Designing a nanobody against a SET domain-containing protein from Nitrospirales

This site on a SET domain-containing protein from Nitrospirales asks a binder to handle two kinds of chemistry at once. Aromatic rings, prolines and a leucine offer nonpolar surface to bury, but they lie among arginines, aspartates and loop backbone, all of which need polar partners when water is pushed aside.

Target sequence: MEVKPSAIEGRGLFTKVTLRPRQKIGEYEGERITQREGRRRAKSQKWIAIVEVNNGKAIDGAEETTGFRFINHSCTPNTFMRIIGERAEFYALHPIKSGTELTLDYGDSHHNGELPCTCQTPNCRRFI

Starting nanobody: EVQLVESGGGLVQAGGSLRLSCVASGIYPKNRYPAWYRQPPGNERDWVATILQPEWSWADSVKGRFTVSRDNAKNTLYLQMNSLEPEDTATYYCWDQLFIIWGQGTLVTVSS

In silico complex, binder last:
Amino acid sequence: MEVKPSAIEGRGLFTKVTLRPRQKIGEYEGERITQREGRRRAKSQKWIAIVEVNNGKAIDGAEETTGFRFINHSCTPNTFMRIIGERAEFYALHPIKSGTELTLDYGDSHHNGELPCTCQTPNCRRFI
Amino acid sequence: EVQLVESGGGLVQAGGSLRLSCVASGIYPKNRYPAWYRQPPGNERDWVATILQPEWSWADSVKGRFTVSRDNAKNTLYLQMNSLEPEDTATYYCWDQLFIIWGQGTLVTVSS
């Protein structure tokens, strides 16, 4: 995995290897906190690095080093995230060639549909 | 409980066409990224296509011959297979990334 400038927004996460469909790419890492604490922290952040997981917990990735905090949104993503217990795992939706930017559909994002989407895909929902 | 049921498989001659259906009970319209896979006899399941609406991504071996579509009113995903070849013989499965489930599969046999 490699973090570098993105055509979508700011920096992005890129794969250095070819990924197979449904291959596990990695996990969101960071400080283990409660969802309540995560929501309190998110109020002061423009770019939220907090992922909510099960059992009332969350992961604050502000200081993580794996690069998943930089994964950008796309309305036509190549990855999906699965919450398994208190873990957040990333998987390939389809084959991904080496050097490709990894993207995720944020779904119901922390921005509540108020942030303009910059993914530049043909069917962009325009807000996230 | 969400279930996936594939149908439309059968015996077809090389060069022919076949349309497969995958009916999802429950929340299928909320799944944005369903996929088709296939398992040739004696082999592993191979990825065929993923829907990214309105775009889709597909395996090189089926490019130009297969297309994917969906009918949200019927909670149904379709795989249109044209110019079929004996190498396309497989059990075809739909897969749901939201619930991580498979259908039971539908057998497609392409005779030479």

Every structure and outcome here is a computed prediction, with no experiment behind it. Numbering runs sequentially along each chain and follows no antibody scheme. Each variant is made from, and compared with, the working design, the best so far. All changes are in the binder, here in its recognition loops, CDR1, CDR2 and CDR3.

The first variant, S57D, replaces a CDR2 serine that rests against target His94. It is predicted to impair binding severely, and no reliable bound structure emerges. A carboxylate may be too costly to strip of water here.

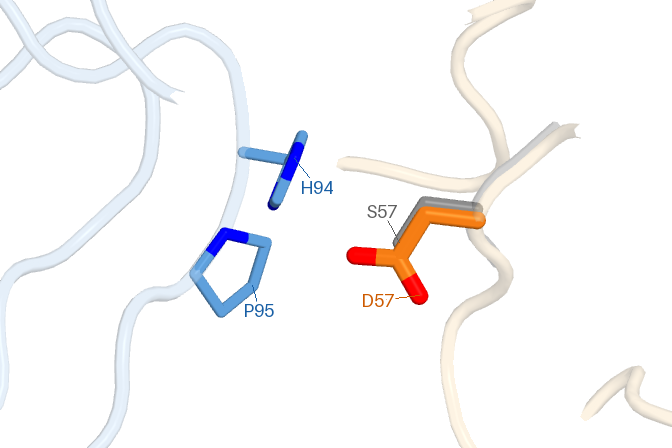
S57D overlaid on the working design's pose near target His94 and Pro95, with the old side chain gray, the new one orange and target residues blue. The close-ups each come from a single predicted structure, whose polar contacts are dashed; a bond that most other predictions lack is treated as absent in the text.

Y33E/S57G changes that serine along with CDR1 Tyr33, which lies against target Pro77, Leu93 and Asp105 and hydrogen-bonds to the aspartate. The pair underperforms by a wide margin in silico. Trading a ring for an acid beside another acid is a plausible cause, though the glycine may contribute.

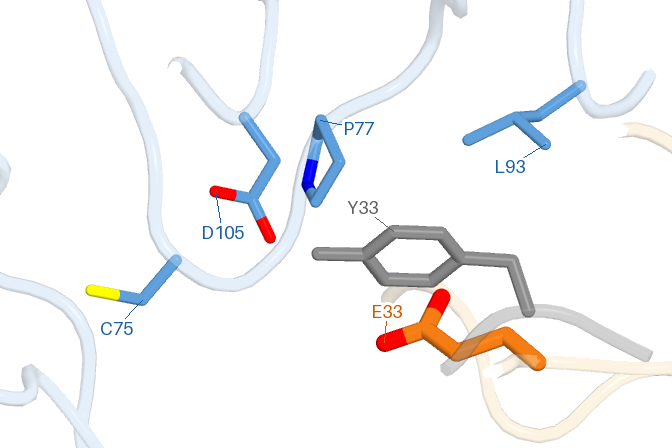
Y33E overlaid on the working pose, with target Cys75, Pro77, Leu93 and Asp105.

In T50R/S57G, the same glycine accompanies a change at CDR2 Thr50, which hydrogen-bonds to the backbone of target Leu93. Predicted binding is greatly impaired, and the placement becomes uncertain. Arginine is probably too long to reproduce that close contact, but neither change is isolated.

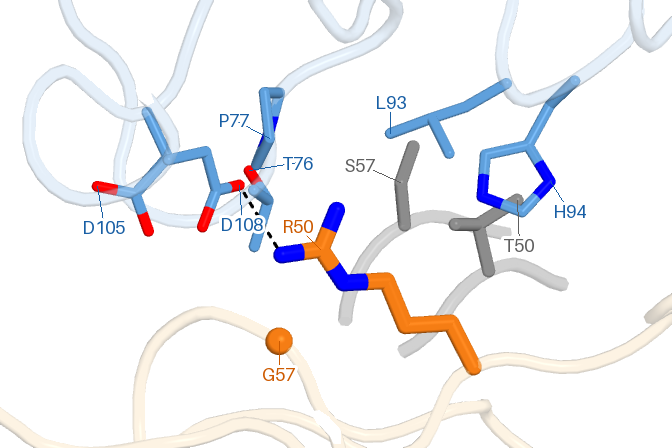
T50R/S57G with target Thr76, Pro77, Leu93, His94, Asp105 and Asp108.

R32D/Y33I/L52W/E55N alters Tyr33 and its neighbor Arg32, which forms a salt bridge with target Asp105. In CDR2, Leu52 contacts target Thr76 and His94, while Glu55 only grazes Thr76, Pro122 and Asn123. This variant heavily underperforms in silico. Charge repulsion, the lost tyrosine ring and crowding by tryptophan could each be responsible.

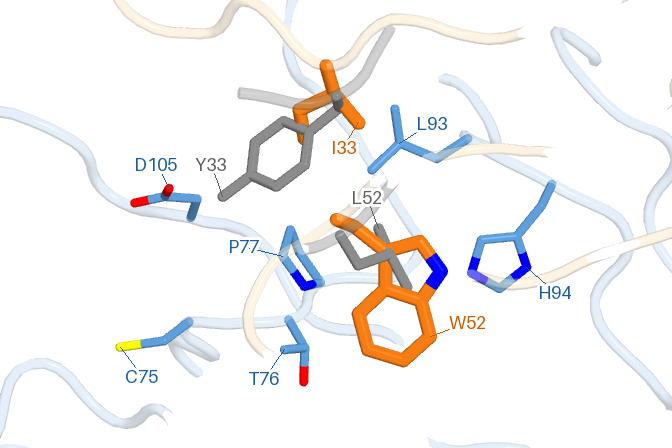
L52W and Y33I overlaid on the working pose, with target Thr76, Pro77, Leu93, His94 and Asp105.

S57E/Q97G replaces the serine beside target His94 and CDR3 Gln97, which lies on target Phe80 and Leu93. The prediction is a major impairment of binding. Glycine would leave that nonpolar patch uncovered, and glutamate may share aspartate's difficulty at position 57.

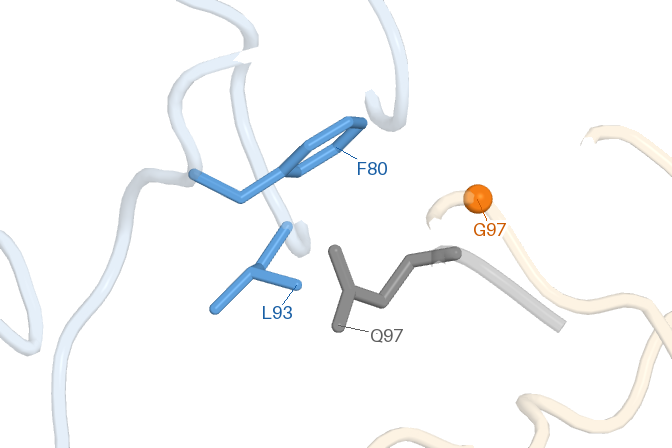
Q97G overlaid on the working pose, with target Phe80 and Leu93.

L52V/E55A/Q97V/L98H shortens the side chains that meet target Thr76, His94, Phe80 and Leu93, and also changes CDR3 Leu98, which has no lasting contact. In silico it underperforms badly, without a dependable bound arrangement. The shorter residues may fail to reach the surface.

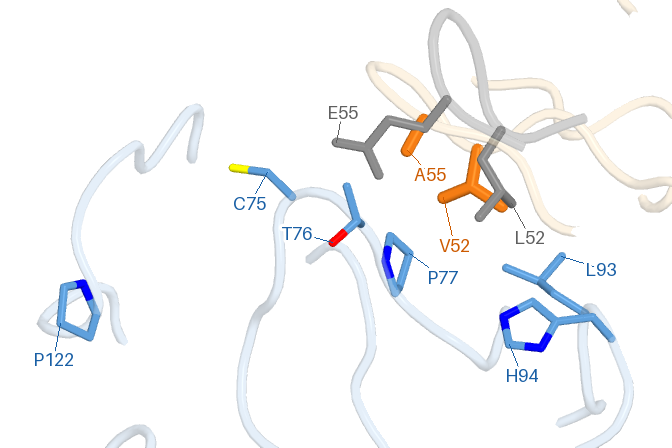
L52V and E55A with target Cys75, Thr76, Pro77, Leu93, His94 and Pro122.

R32E/Q97I reverses the charge facing target Asp105 and puts a branched hydrocarbon in place of the glutamine on target Phe80 and Leu93. Together they are predicted to impair binding sharply. Repulsion between the acids is a likely factor, so the result says little about isoleucine itself.

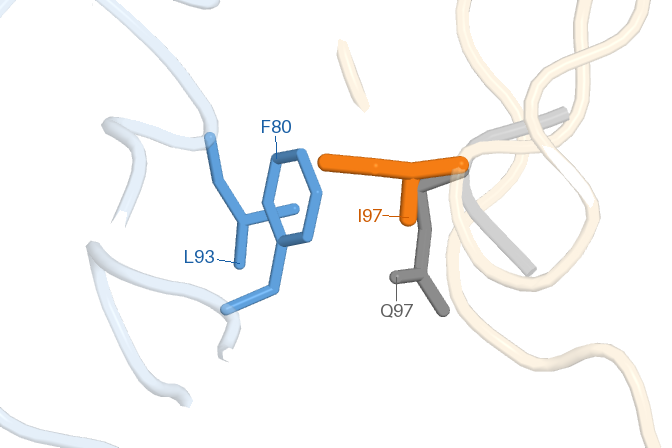
Q97I overlaid on the working pose beside target Phe80 and Leu93.

Y33W enlarges the ring that sits against target Pro77 and Leu93 and bonds to Asp105. It underperforms the working design greatly in silico. Aromatic character alone seems insufficient: an indole is wider than a phenol and presents its hydrogen-bond donor in a different place.

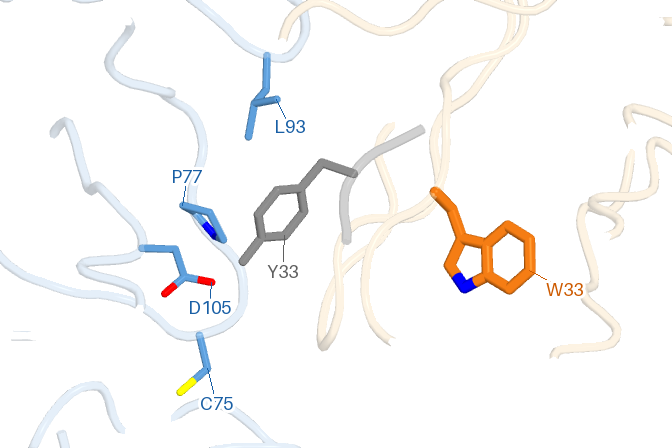
Y33W overlaid on the working pose, with target Cys75, Pro77, Leu93 and Asp105.

R32K/Y33F swaps both binder partners of target Asp105 for close chemical relatives. Modelled binding is severely impaired. Since the charge and the ring both survive, the loss points to the tyrosine hydroxyl, to arginine's reach and bonding geometry, or to both.

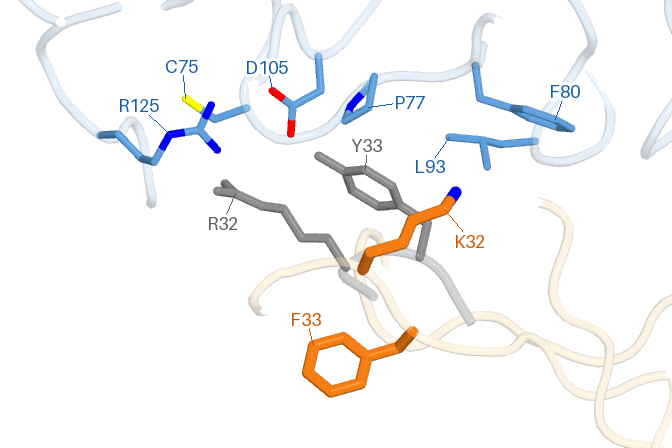
R32K/Y33F overlaid on the working pose, with target Pro77, Phe80, Leu93, Asp105 and Arg125.

R32A removes a side chain that pairs with target Asp105 but also sits near the like charge of target Arg125. The variant underperforms drastically in silico. This single change suggests that the salt bridge is worth more than any relief from repulsion.

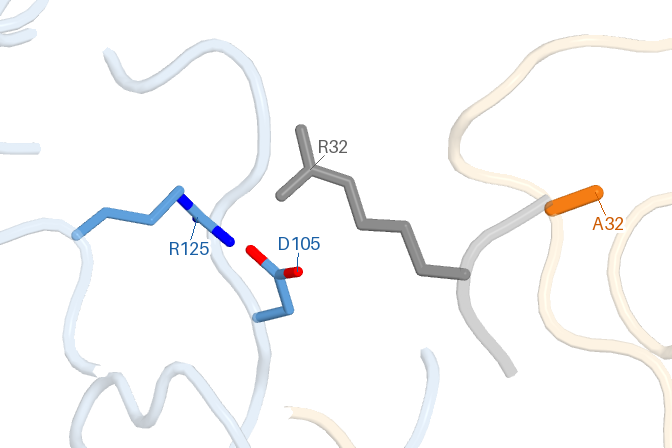
R32A overlaid on the working pose, with target Asp105 and Arg125.

Y33V/L52H/E55W/S57I changes the tyrosine on target Pro77, Leu93 and Asp105, plus CDR2 residues along target Thr76 and His94. A large impairment of binding is predicted. With no trustworthy complex to inspect, the cause is unclear, although every replacement of Tyr33 or Ser57 so far has appeared in a similarly poor variant.

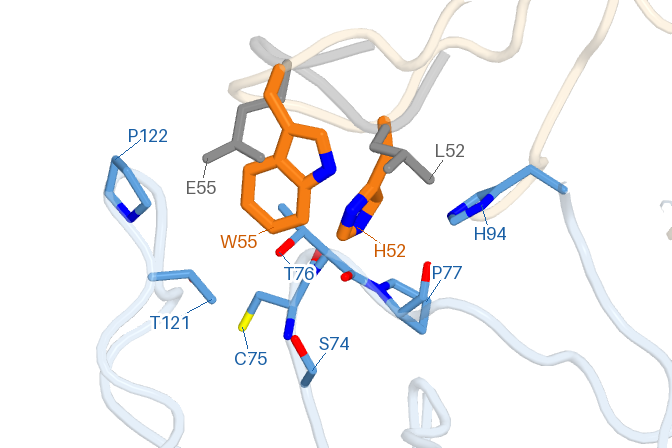
E55W and L52H overlaid on the working pose, with target Cys75, Thr76, Pro77, His94 and Pro122.

L98Y/I100Q, still made from the starting sequence, changes CDR3. Leu98 has no regular partner, and Ile100 leans on target Phe80 and Arg82. This variant outperforms the start in silico and becomes the working design. Gln100 keeps only the Arg82 contact, Tyr98 finds no steady partner, and binder Glu55 settles against target Thr76. These contacts do not clearly explain the gain, though a polar amide may suit the arginine's surroundings better than isoleucine does.

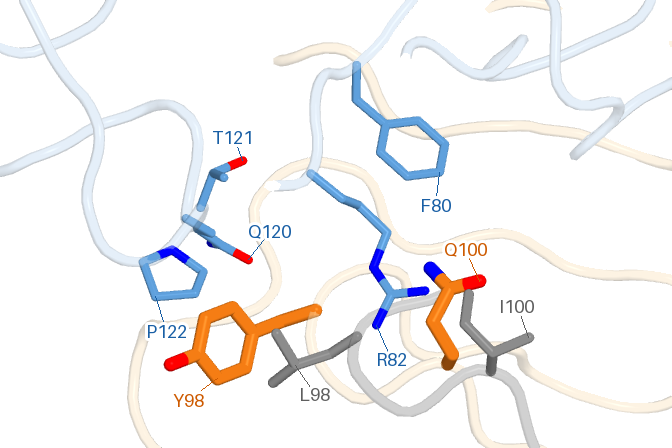
L98Y/I100Q with target Phe80, Arg82, Gln120, Thr121 and Pro122.

S57L/W95H alters the serine at target His94 and CDR3 Trp95, which covers target Arg22 and Phe80. It is predicted to impair binding greatly, leaving no well-defined complex. Histidine offers less surface than tryptophan, and leucine may not fit where serine did.

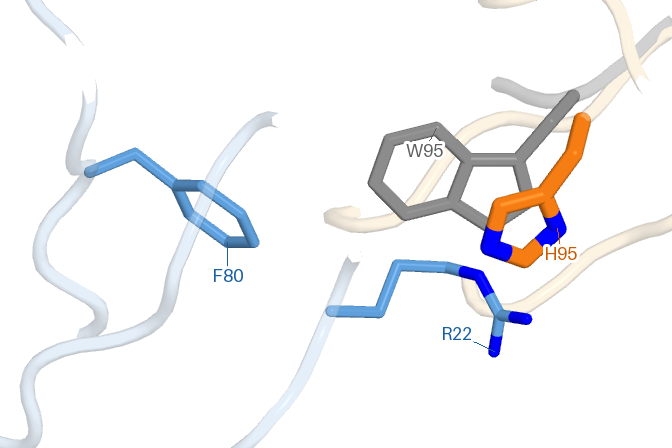
W95H overlaid on the working pose, with target Arg22 and Phe80.

L52T/Q53R/P54G/W56T rewrites much of CDR2. Leu52 rests on target Thr76 and His94, Gln53 brushes target Cys75, and Pro54 and Trp56 make no persistent contact in the working design. The set is predicted to improve binding, and all four changes are carried forward.

The nanobody shifts on the site. Its Thr52 hydrogen-bonds to the backbone of target Cys75 and lies against Thr76 and Pro77, while its Gly54 bonds to Cys75 backbone to backbone. Binder Arg53 forms a salt bridge with target Asp105, binder Arg32 gains one with target Asp108, and binder Tyr33 loses its bond to Asp105. Smaller residues probably let the loop approach the target backbone while the added arginine lets both acids be paired, but no single change can take the credit.

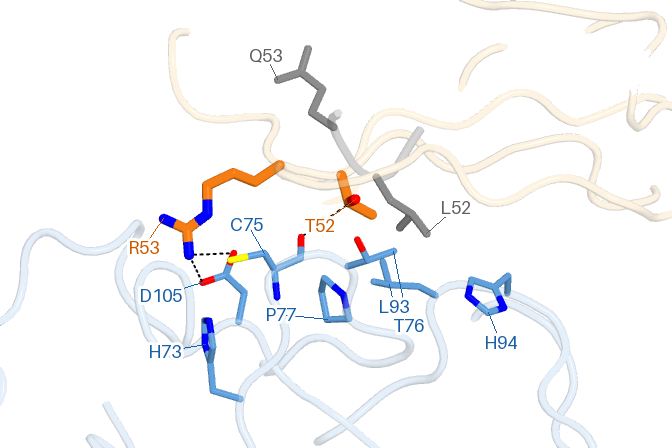
L52T and Q53R with target His73, Cys75, Thr76, Pro77, His94 and Asp105.

Q97M replaces a glutamine that now rests only on target Phe80. It outperforms the working design in silico and is kept. Met97 reaches target Arg22, Phe80, Tyr91 and Leu93. Binder Tyr98 now meets target Phe80 and bonds through its backbone to Arg82, binder Tyr33 gains contact with target Asp108, and binder Trp95 leaves Phe80. A flexible, unbranched, nonpolar chain appears to fill this patch well. Valine and isoleucine appeared here only alongside other changes and in the earlier pose, so they offer no clean comparison.

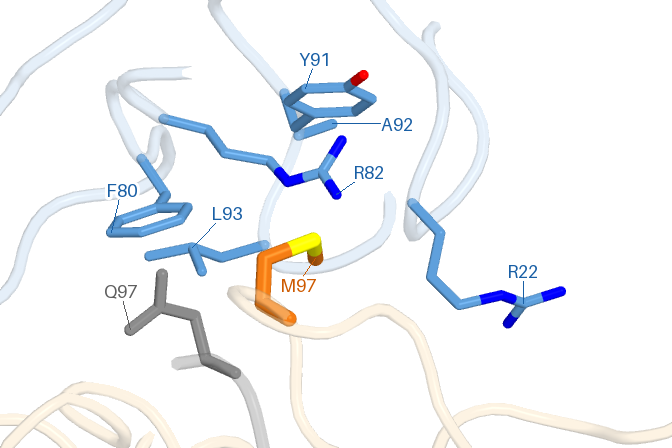
Q97M with target Arg22, Phe80, Arg82, Tyr91, Ala92 and Leu93.

Y33R/T50D/G54L/E55M changes the tyrosine that now touches target Pro77, Phe80 and Leu93 and hydrogen-bonds to Asp108. It also replaces Thr50, Gly54 and Glu55, which bond to target Leu93, Cys75 and Thr76 respectively, the latter two through their own backbones. The variant underperforms by a large margin in silico and has no convincing placement. Likely liabilities include the missing ring, an acid facing the target backbone and added bulk at the glycine.

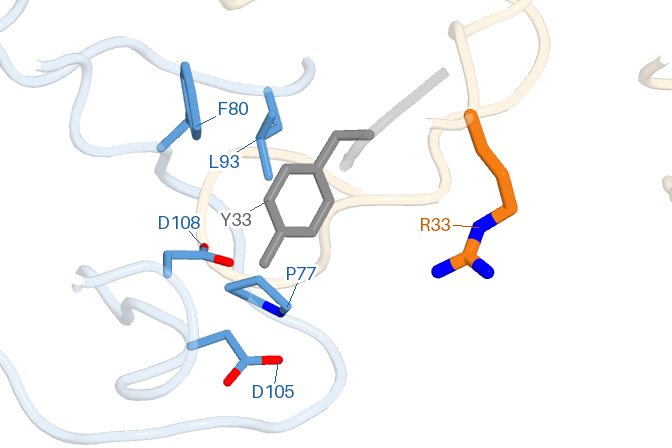
Y33R overlaid on the working pose, with target Pro77, Phe80, Leu93, Asp105 and Asp108.

Q100D puts an acid in place of the glutamine lying against target Arg82 and Tyr91. It is predicted to impair binding and is not kept. Asp100 forms a salt bridge with target Arg22, but binder Tyr37 loses its hydrogen bond to that arginine, and binder Met97 loses contact with Arg22 and Tyr91. Binder Trp95 regains target Phe80 and the Met97 backbone bonds to target Arg82, apparently without compensating. The new charge may draw Arg22 away from partners that already hold it well.

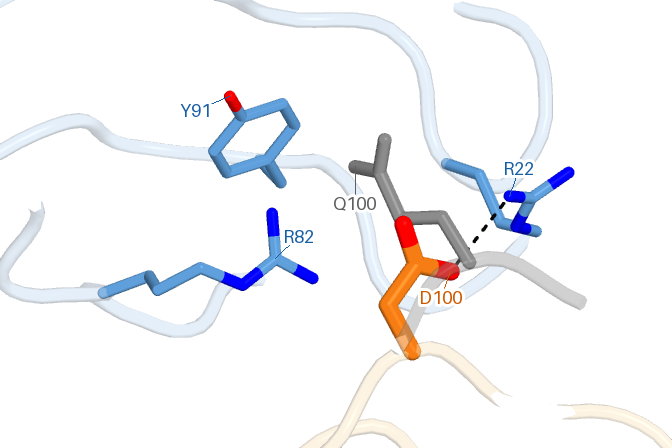
Q100D with target Arg22, Arg82 and Tyr91.

The best design overall carries L52T/Q53R/P54G/W56T/Q97M/L98Y/I100Q. It far outperforms the start in silico, and its interface is predicted with confidence.

Final sequence: EVQLVESGGGLVQAGGSLRLSCVASGIYPKNRYPAWYRQPPGNERDWVATITRGETSWADSVKGRFTVSRDNAKNTLYLQMNSLEPEDTATYYCWDMYFQIWGQGTLVTVSS

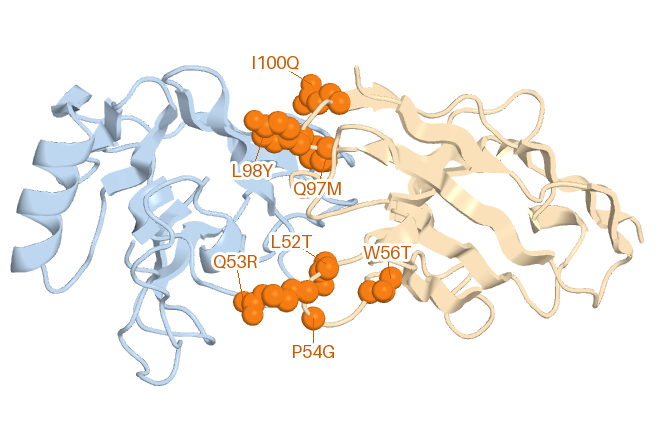
The whole final complex, with the target pale blue, the binder pale orange and side chains that differ from the start as orange spheres.

The predictions favor a binder that meets target Asp105 and Asp108 with arginines at positions 53 and 32, and keeps tyrosine at 33 to combine nonpolar packing with a hydrogen bond. Along target Cys75 to Pro77 and Leu93, they favor compact residues that bond to backbone: threonines at binder positions 50 and 52 and glycine at 54, although the evidence for these and for Arg53 comes from grouped changes. The target patch of Phe80, Tyr91 and Leu93 suits methionine at binder position 97, flanked by tyrosine at 98 and neutral glutamine at 100. Binder Trp95 and framework Tyr37 and Trp102 surround target Arg22, while framework Trp47 covers target Pro21, His94 and Pro95. Those framework residues are never varied, so their value is inferred from contacts alone.

The predictions argue against removing Arg32, enlarging Tyr33 to tryptophan, or placing aspartate at 57 or 100. Every variant that replaces Arg32, Tyr33 or Ser57 fares much worse in silico, though most carry other changes too. A new salt bridge appears worthwhile only when it gains more than the packing and hydrogen bonds it displaces.